Student: What surface does this nanobody cover on its target, a bacterial DUF433 domain-containing protein?

The target sequence is MSDNDLLSRISIDPNICFGKPCIRGHRIWVSLILDYLAGGTTIEEVLEAYPSIEREDVLACIAYGAEMVRDVFVELPLTKKKEASA

The starting binder is QVQLVESGGGLVQAGASLRLSCAASGSFDGIIIYGMGWYRQAPGKQRELVAAILAETDSTNYADSVKGRFTISRDRAKNMVYLQMNSLKPEDTAVYYCNFLIEEGSDIRDSWGQGTQVTVSS

Folding the sequences together gives this model.
């Protein structure tokens, strides 16, 4: 499985989804999918919520996230230690 | 069904300001709003994104041609979206359309208003 094959499933077009990255052919933001996964939603649950997309589309969102951070050497803007968010 | 109605367009001279409003009405049962924005279409040109605001975070994005001059905002309680247009130029002349990105069931789609004309004379 190639990240280039998965990344072809992602569309960035100013006239679609307010120009945010989305799954090609759908109006589903990459960030929406990643937020679901980060919140503990399984890939299977995502596919049940959006039956028009495929597992490879969800994997493409993950691959997009990985690509965006692959060569970044930017410190996180952590100003203070705080109580953990629950 | 969600219905969008724009208002506040008109004829103004260059350098003037206008404030566009978009009222969302109708049934919101079973609807999630992901984002709201303004597009514009000048005669003979393709429709282009002007400004957007994300429903959850209020994060905003602007076309380069309007940065620093236009401001998008919203009123959550009234389901209103606004576009403050300052320092208007003849190049801003267009029909301005309100757009919501919404989810109903498993379908995510655009909902559009009918448009309001903005004309900026030199």
């Amino acid at each position: 499985m190639s990240d280039n094959d998965l990344l072809s499933r992602i569309s960035i077009d100013p006239n679609i989804c307010f120009g945010k990255p989305c799954i090609r052919g759908h109006r589903i933001w990459v960030s929406l999918i990643l937020d679901y996964l980060a919140g503990g939603t399984t890939i299977e649950e995502v596919l049940e919520a959006y039956p028009s997309i495929e597992r490879e589309d969800v994997l493409a969102c993950i691959a997009y996230g990985a690509e965006m951070v692959r060569d970044v050497f930017v410190e996180l803007p952590l100003t203070k230690k705080k109580e953990a968010s629950a | 069904q969600v219905q969008l109605v724009e208002s506040g367009g008109g004829l103004v001279q260059a350098g003037a300001s206008l404030r566009l409003s978009c009222a969302a009405s109708g049934s919101f049962d079973g609807i999630i709003i992901y984002g709201m924005g303004w597009y514009r279409q000048a005669p003979g040109k393709q429709r282009e994104l002007v400004a957007a605001i994300l429903a959850e975070t209020d994060s905003t994005n602007y076309a380069d041609s309007v940065k620093g001059r236009f401001t998008i905002s919203r009123d959550r309680a009234k389901n209103m979206v606004y576009l403050q247009m300052n320092s208007l130029k003849p190049e801003d002349t267009a029909v301005y359309y309100c757009n919501f990105l919404i989810e109903e069931g498993s379908d995510i789609r655009d909902s559009w208003g009918q448009g309001t004309q903005v004309t900026v004379s030199s």

Tutor: The surface is mostly loops. Target F18 is surrounded by binder Y39, L49, A52, N99 and L101, while target W29 meets binder Y34, L54 and L101. Target Y50 hydrogen-bonds with binder Y34 and E103, and target R27 forms a salt bridge with binder D110. Numbering is sequential along each chain, with no antibody scheme. All structures and outcomes here come from comparing computed models, not from measurements.

Student: Is the binder improved by the first trial, L101F+E103D in CDR3?

Tutor: It appears not; predicted binding worsens greatly. Binder L101 lies against target F18, R27 and W29, and E103 bonds to target Y50. The variant cannot be placed reliably. Phenylalanine may be too bulky, or aspartate too short to reach its partner, but the pair leaves the cause open.

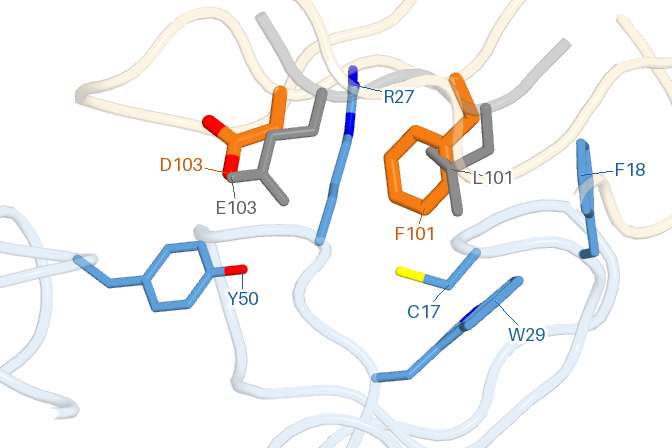
L101F+E103D near target F18, R27, W29 and Y50, with old side chains gray, new ones orange and target residues blue. Here and below, any dashes link polar atoms that lie close in one sampled model; only those that persist from model to model count as bonds in the text.

Student: Is the L54Y+N99D variant a stronger binder than the starting design?

Tutor: Yes, it is predicted to be stronger and becomes the current lead. In CDR2, Y54 keeps leucine's contacts with target K20 and W29, and adds packing and a backbone hydrogen bond at target F18. In CDR3, D99 rests against F18 as asparagine does. Elsewhere, binder N61 gains a bond to the F18 backbone, while D110 loses packing against target R27 but keeps the salt bridge. Neither mutation can take the credit alone.

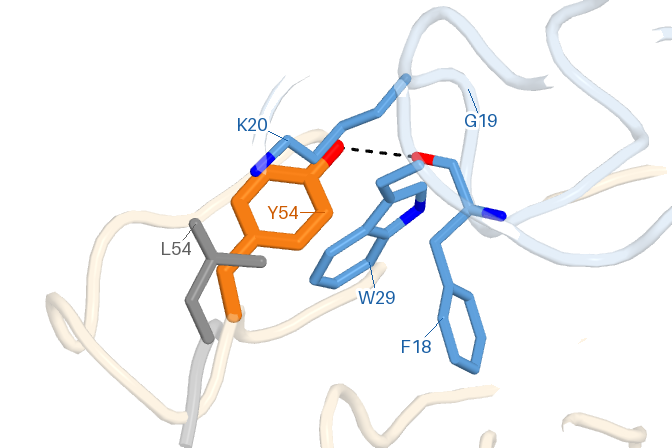
L54Y beside target F18, G19, K20 and W29.

Student: Following N61I in CDR2, how does the binder compare with the current lead?

Tutor: It is predicted to bind worse. Isoleucine packs against target F18, but its hydrocarbon side chain cannot make asparagine's hydrogen bond to that residue's backbone. The polar contact seems to be worth more than the added grease.

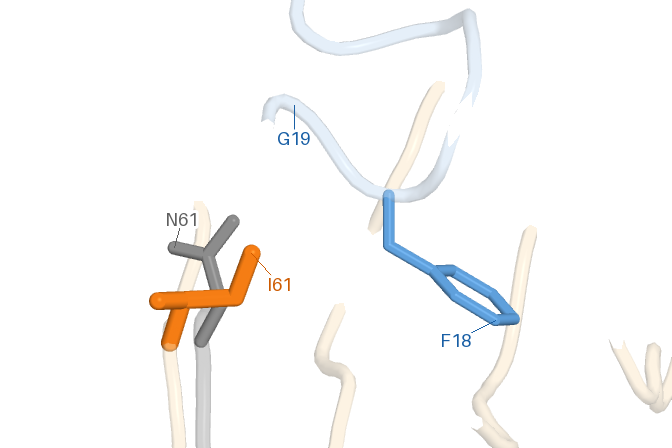
N61I beside target F18 and G19.

Student: What would you expect from E103I?

Tutor: Weaker binding, most likely. Glutamate both bonds to and lies against target Y50, whereas isoleucine only grazes target L32 and Y50. Binder Y39 and N61 also lose their hydrogen bonds to the target F18 backbone, which suggests that the disturbance spreads across the interface.

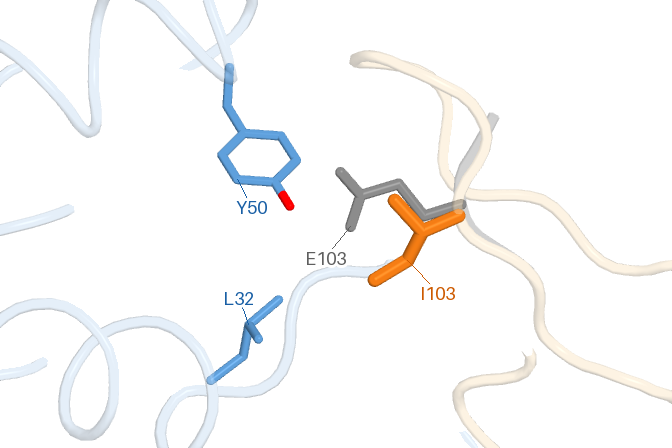
E103I with target L32 and Y50.

Student: What is the verdict on Y34W+D110S?

Tutor: Strongly detrimental, by prediction. Y34 in CDR1 sits against target W29 and L32, and D110 in CDR3 pairs with target R27. No dependable arrangement emerges for the variant. Serine gives up the negative charge and tryptophan needs more room, so either could be responsible.

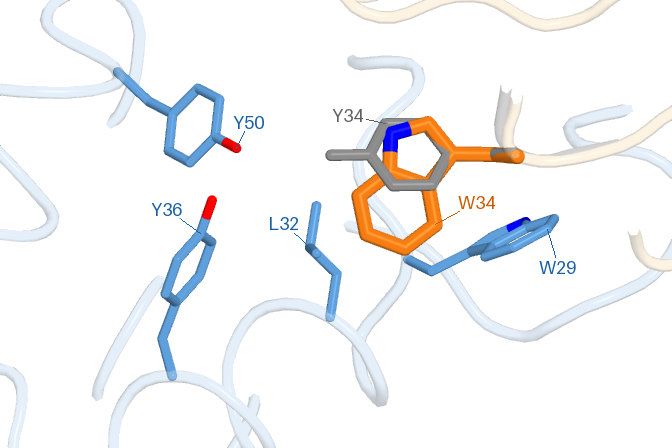
Y34W overlaid on the earlier design's pose, with target W29, L32, Y36 and Y50.

Student: Does Y34G on its own improve the binder?

Tutor: It appears not; modelled binding falls sharply, and the binder's position becomes uncertain. Glycine removes the ring that covers target W29 and L32 and makes the backbone more flexible. Lost packing and a looser CDR1 are both plausible causes.

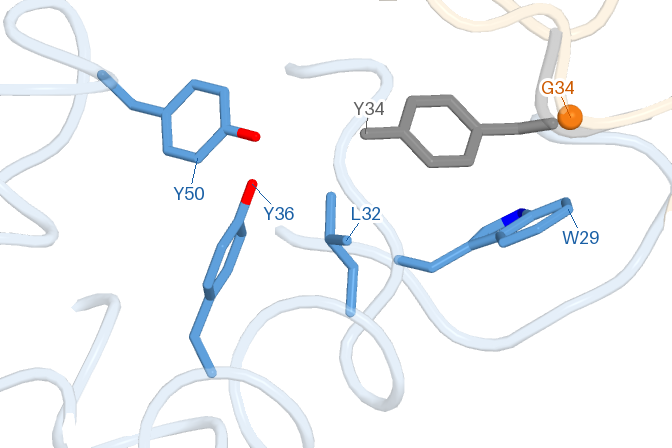
Y34G overlaid on the earlier design's pose, near target W29, L32, Y36 and Y50.

Student: Is the A55S variant stronger than the current lead?

Tutor: Yes, it is computed to be stronger, so S55 joins Y54 and D99 in the current lead. Neither alanine nor serine at this CDR2 position makes lasting contact with the target, so the contacts do not explain the gain.

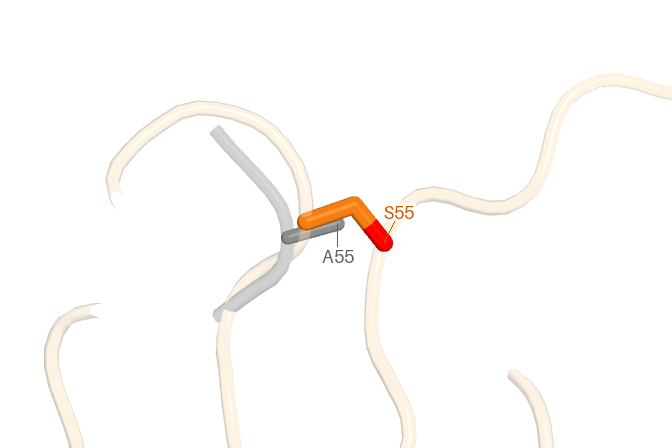
A55S, with no target residue close enough to be drawn.

Student: After N61D+R109K, how does binding compare?

Tutor: It is predicted to be far worse, with no trustworthy model of the complex. In the current lead, N61 bonds to the target F18 backbone, and R109 in CDR3 only brushes target R27. Aspartate adds a charge and lacks asparagine's hydrogen-bond donor. Losing that bond would fit the N61I result, though R109K may contribute too.

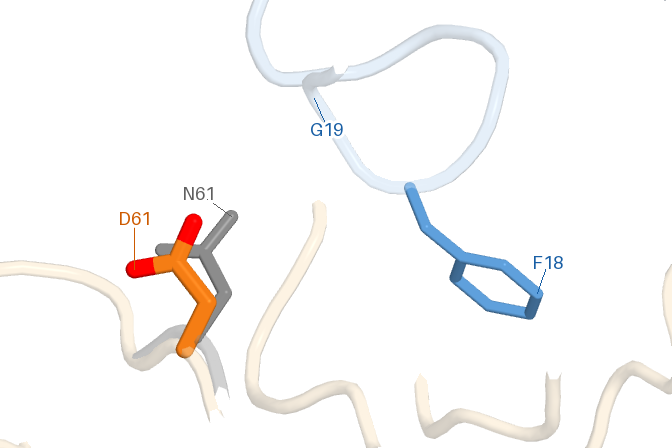
N61D placed on the earlier design's pose, beside target F18 and G19.

Student: What should I expect if G37I is applied in CDR1?

Tutor: Expect much weaker binding. Binder G37 just reaches target F18, and with isoleucine the binder finds no convincing placement. A glycine with little contact may still matter because it leaves room, here perhaps for the F18 ring or for the binder's own neighboring side chains.

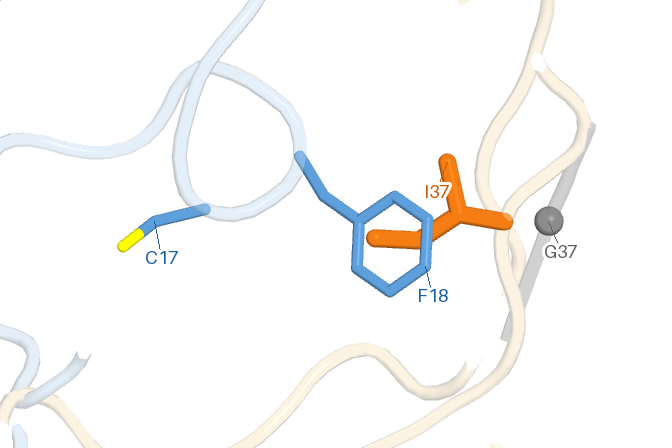
G37I placed on the earlier design's pose, beside target C17 and F18.

Student: And the verdict on Y34H+Y54L?

Tutor: Beneficial in the prediction, so the current lead now carries H34, L54, S55 and D99. Histidine's smaller ring still lies against target W29 and L32. Restoring leucine at 54 gives up tyrosine's hydrogen bond to the target F18 backbone but keeps the packing against target K20 and W29. That bond therefore seems dispensable, though these contacts do not show why the pair helps.

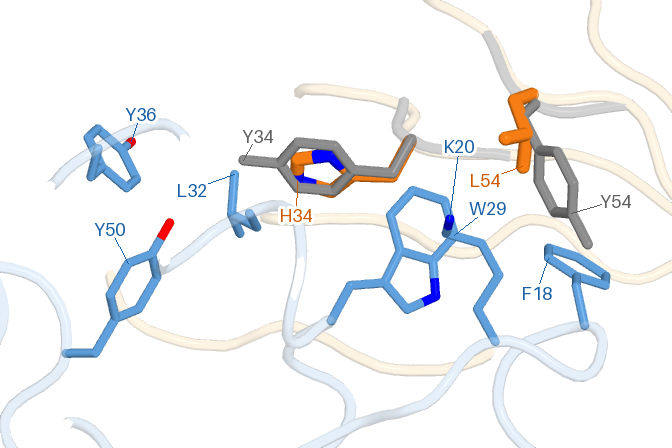
Y34H+Y54L among target F18, K20, W29, L32, Y36 and Y50.

Student: Is the binder improved by H34Y, which puts tyrosine back?

Tutor: It appears not; predicted binding is about the same, and H34 stays. Both rings cover target W29 and L32, although binder Y39 loses a hydrogen bond to the target N15 backbone in this variant. Since the rings are nearly interchangeable, the previous gain probably comes mainly from Y54L. That also cautions against crediting tyrosine for the gain from L54Y+N99D.

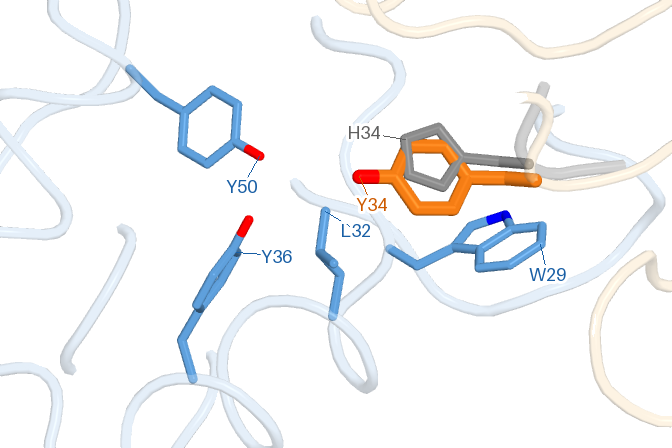
H34Y with target W29, L32, Y36 and Y50.

Student: Does L101M+I108Y, both in CDR3, make a stronger binder than the current lead?

Tutor: No, a far weaker one by prediction. M101 keeps target F18 and W29 but trades R27 for C17. Y108 keeps target R27 and I28 but trades Y50 for L32. Binder H34 also loses its packing against L32, and binder E103 against Y50. The longer side chains may be displacing their neighbors, so new contacts can come at the cost of established ones.

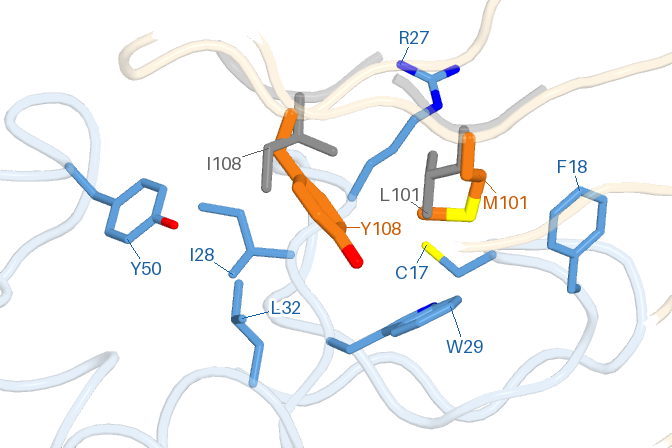
L101M+I108Y among target C17, F18, R27, I28, W29, L32 and Y50.

Student: Following G37R+L54I, how does the binder fare?

Tutor: It is modelled to bind much worse, and no clear docking emerges. Arginine puts a long, charged chain where glycine skims target F18. Isoleucine shifts the branch point of the side chain that meets target K20 and W29. Crowding at 37 would agree with G37I, but L54I is not separated from it.

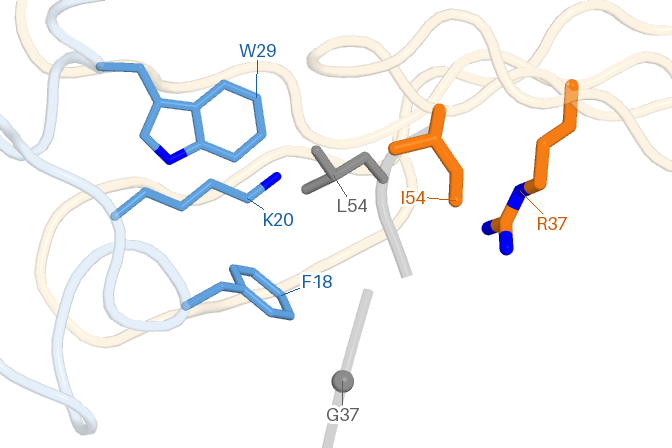
G37R+L54I with target F18, K20 and W29.

Student: What would you expect of G35P+S106E?

Tutor: Probably a large loss of binding. G35 in CDR1 lightly touches target F18 and W29, while S106 in CDR3 hydrogen-bonds to the backbone of target A49 and rests against P51. The variant's contacts are too uncertain to read. Proline could distort CDR1, and glutamate may be too long for serine's close approach to the backbone.

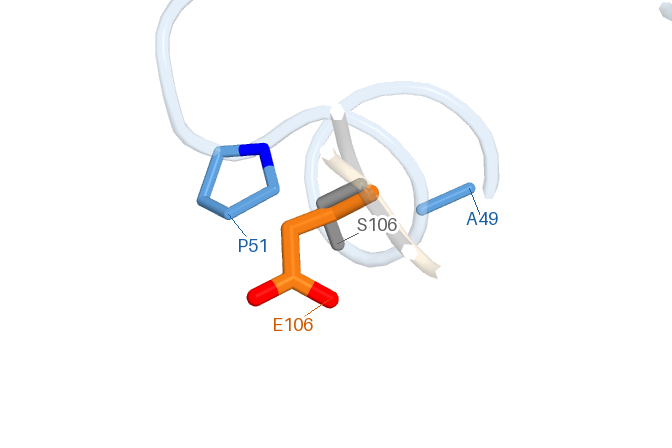
S106E superimposed on the earlier design's pose, near target A49 and P51.

Student: Your verdict on G37N+I108L?

Tutor: Heavily detrimental to predicted binding, with no settled placement. Asparagine adds a polar side chain at the glycine near target F18, so crowding is again possible. Leucine has isoleucine's size but a different shape, which might fit less well against target R27, I28 and Y50. This trial cannot divide the blame.

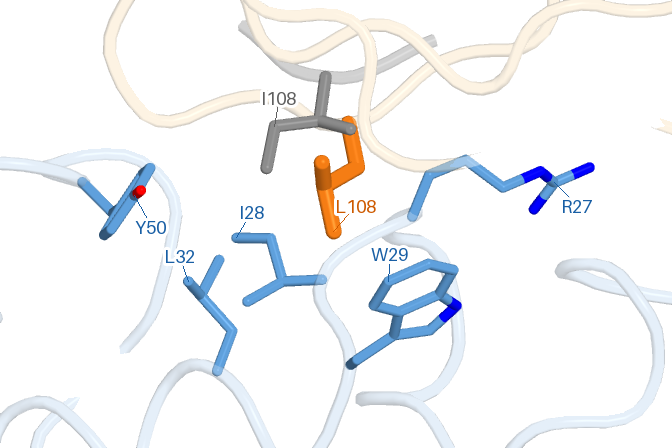
I108L superimposed on the earlier design's pose, with target R27, I28, W29, L32 and Y50.

Student: Is the binder improved by G35L+G37E?

Tutor: It appears not; computed binding drops steeply, and the complex is poorly defined. Both glycines lie at the edge of target F18, with G35 also near target W29. Hydrophobic, neutral polar, positive and negative replacements at 37 all appear in much poorer variants. That points to size or backbone shape more than charge, although only G37I stands alone.

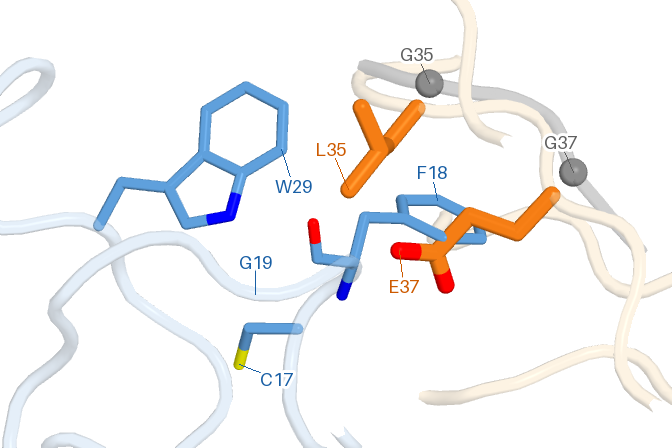
G35L+G37E set on the earlier design's pose, with target C17, F18, G19 and W29.

Student: Is E103K+S106G stronger than the current lead?

Tutor: No, it is predicted to be much weaker. K103 still lies against target Y50, but reverses the charge and loses the hydrogen bond. G106 loses serine's bond to the target A49 backbone and its contact with P51, leaving only a faint touch on A49 and Y50. This part of CDR3 seems to need its polar anchors, as E103I also suggests.

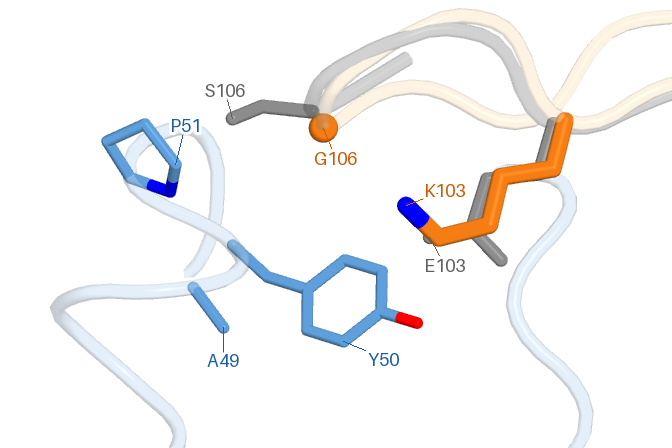
E103K+S106G beside target A49, Y50 and P51.

Student: With A52G+D110Q, how does binding compare with the current lead?

Tutor: It is expected to be far worse, and the binder cannot be positioned with confidence. A52G removes a CDR2 methyl group that touches target F18. Glutamine at 110 can hydrogen-bond but cannot form a salt bridge with target R27. Both trials that neutralize D110 fare badly, though each includes another mutation.

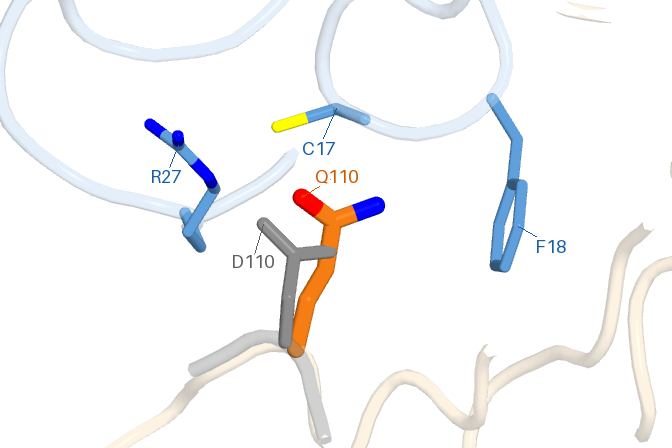
D110Q set on the earlier design's pose, with target C17, F18 and R27.

Student: Which design is best overall?

Tutor: The one carrying Y34H+A55S+N99D, with position 54 back at leucine. It is predicted to bind far better than the start, and its modelled interface is moderately confident.

Its sequence is QVQLVESGGGLVQAGASLRLSCAASGSFDGIIIHGMGWYRQAPGKQRELVAAILSETDSTNYADSVKGRFTISRDRAKNMVYLQMNSLKPEDTAVYYCDFLIEEGSDIRDSWGQGTQVTVSS

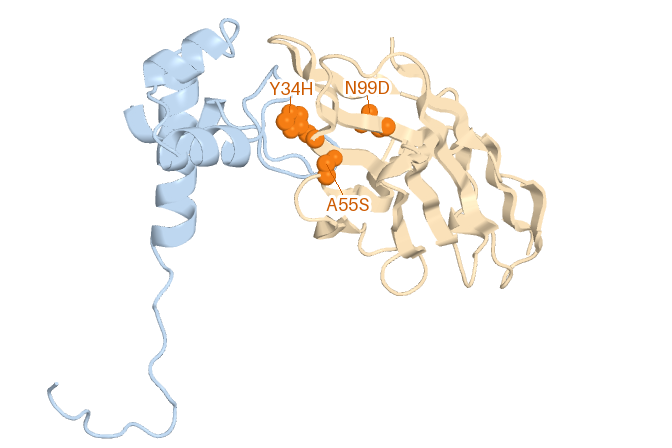
The whole final complex, with the target pale blue, the binder pale orange and the side chains of Y34H+A55S+N99D as orange spheres.

Student: What does this target want from a binder?

Tutor: The predictions favor a close enclosure of target F18 by binder Y39, L49, A52, D99 and L101, with Y39 and N61 hydrogen-bonding to its backbone and Y39 and L49 also bonding to target N15. Around target W29, they favor leucines at binder positions 54 and 101 and a histidine or tyrosine ring at 34. Serine at 55 is favored without an evident contact.

In CDR3, they favor keeping glutamate at 103 for target Y50, a small hydroxyl side chain at 106 for the target A49 backbone, isoleucine at 108 against target R27, I28 and Y50, and a negative charge at 110 for R27. The evidence at 52, 99, 101, 106, 108 and 110 comes only from paired mutations, so it is less certain.

They argue against replacing the binder's glycine at 37 and perhaps at 35, stripping the ring from 34, enlarging 101 and 108 together, or exchanging the hydrogen bonds at 61 and 103 for hydrophobic contact.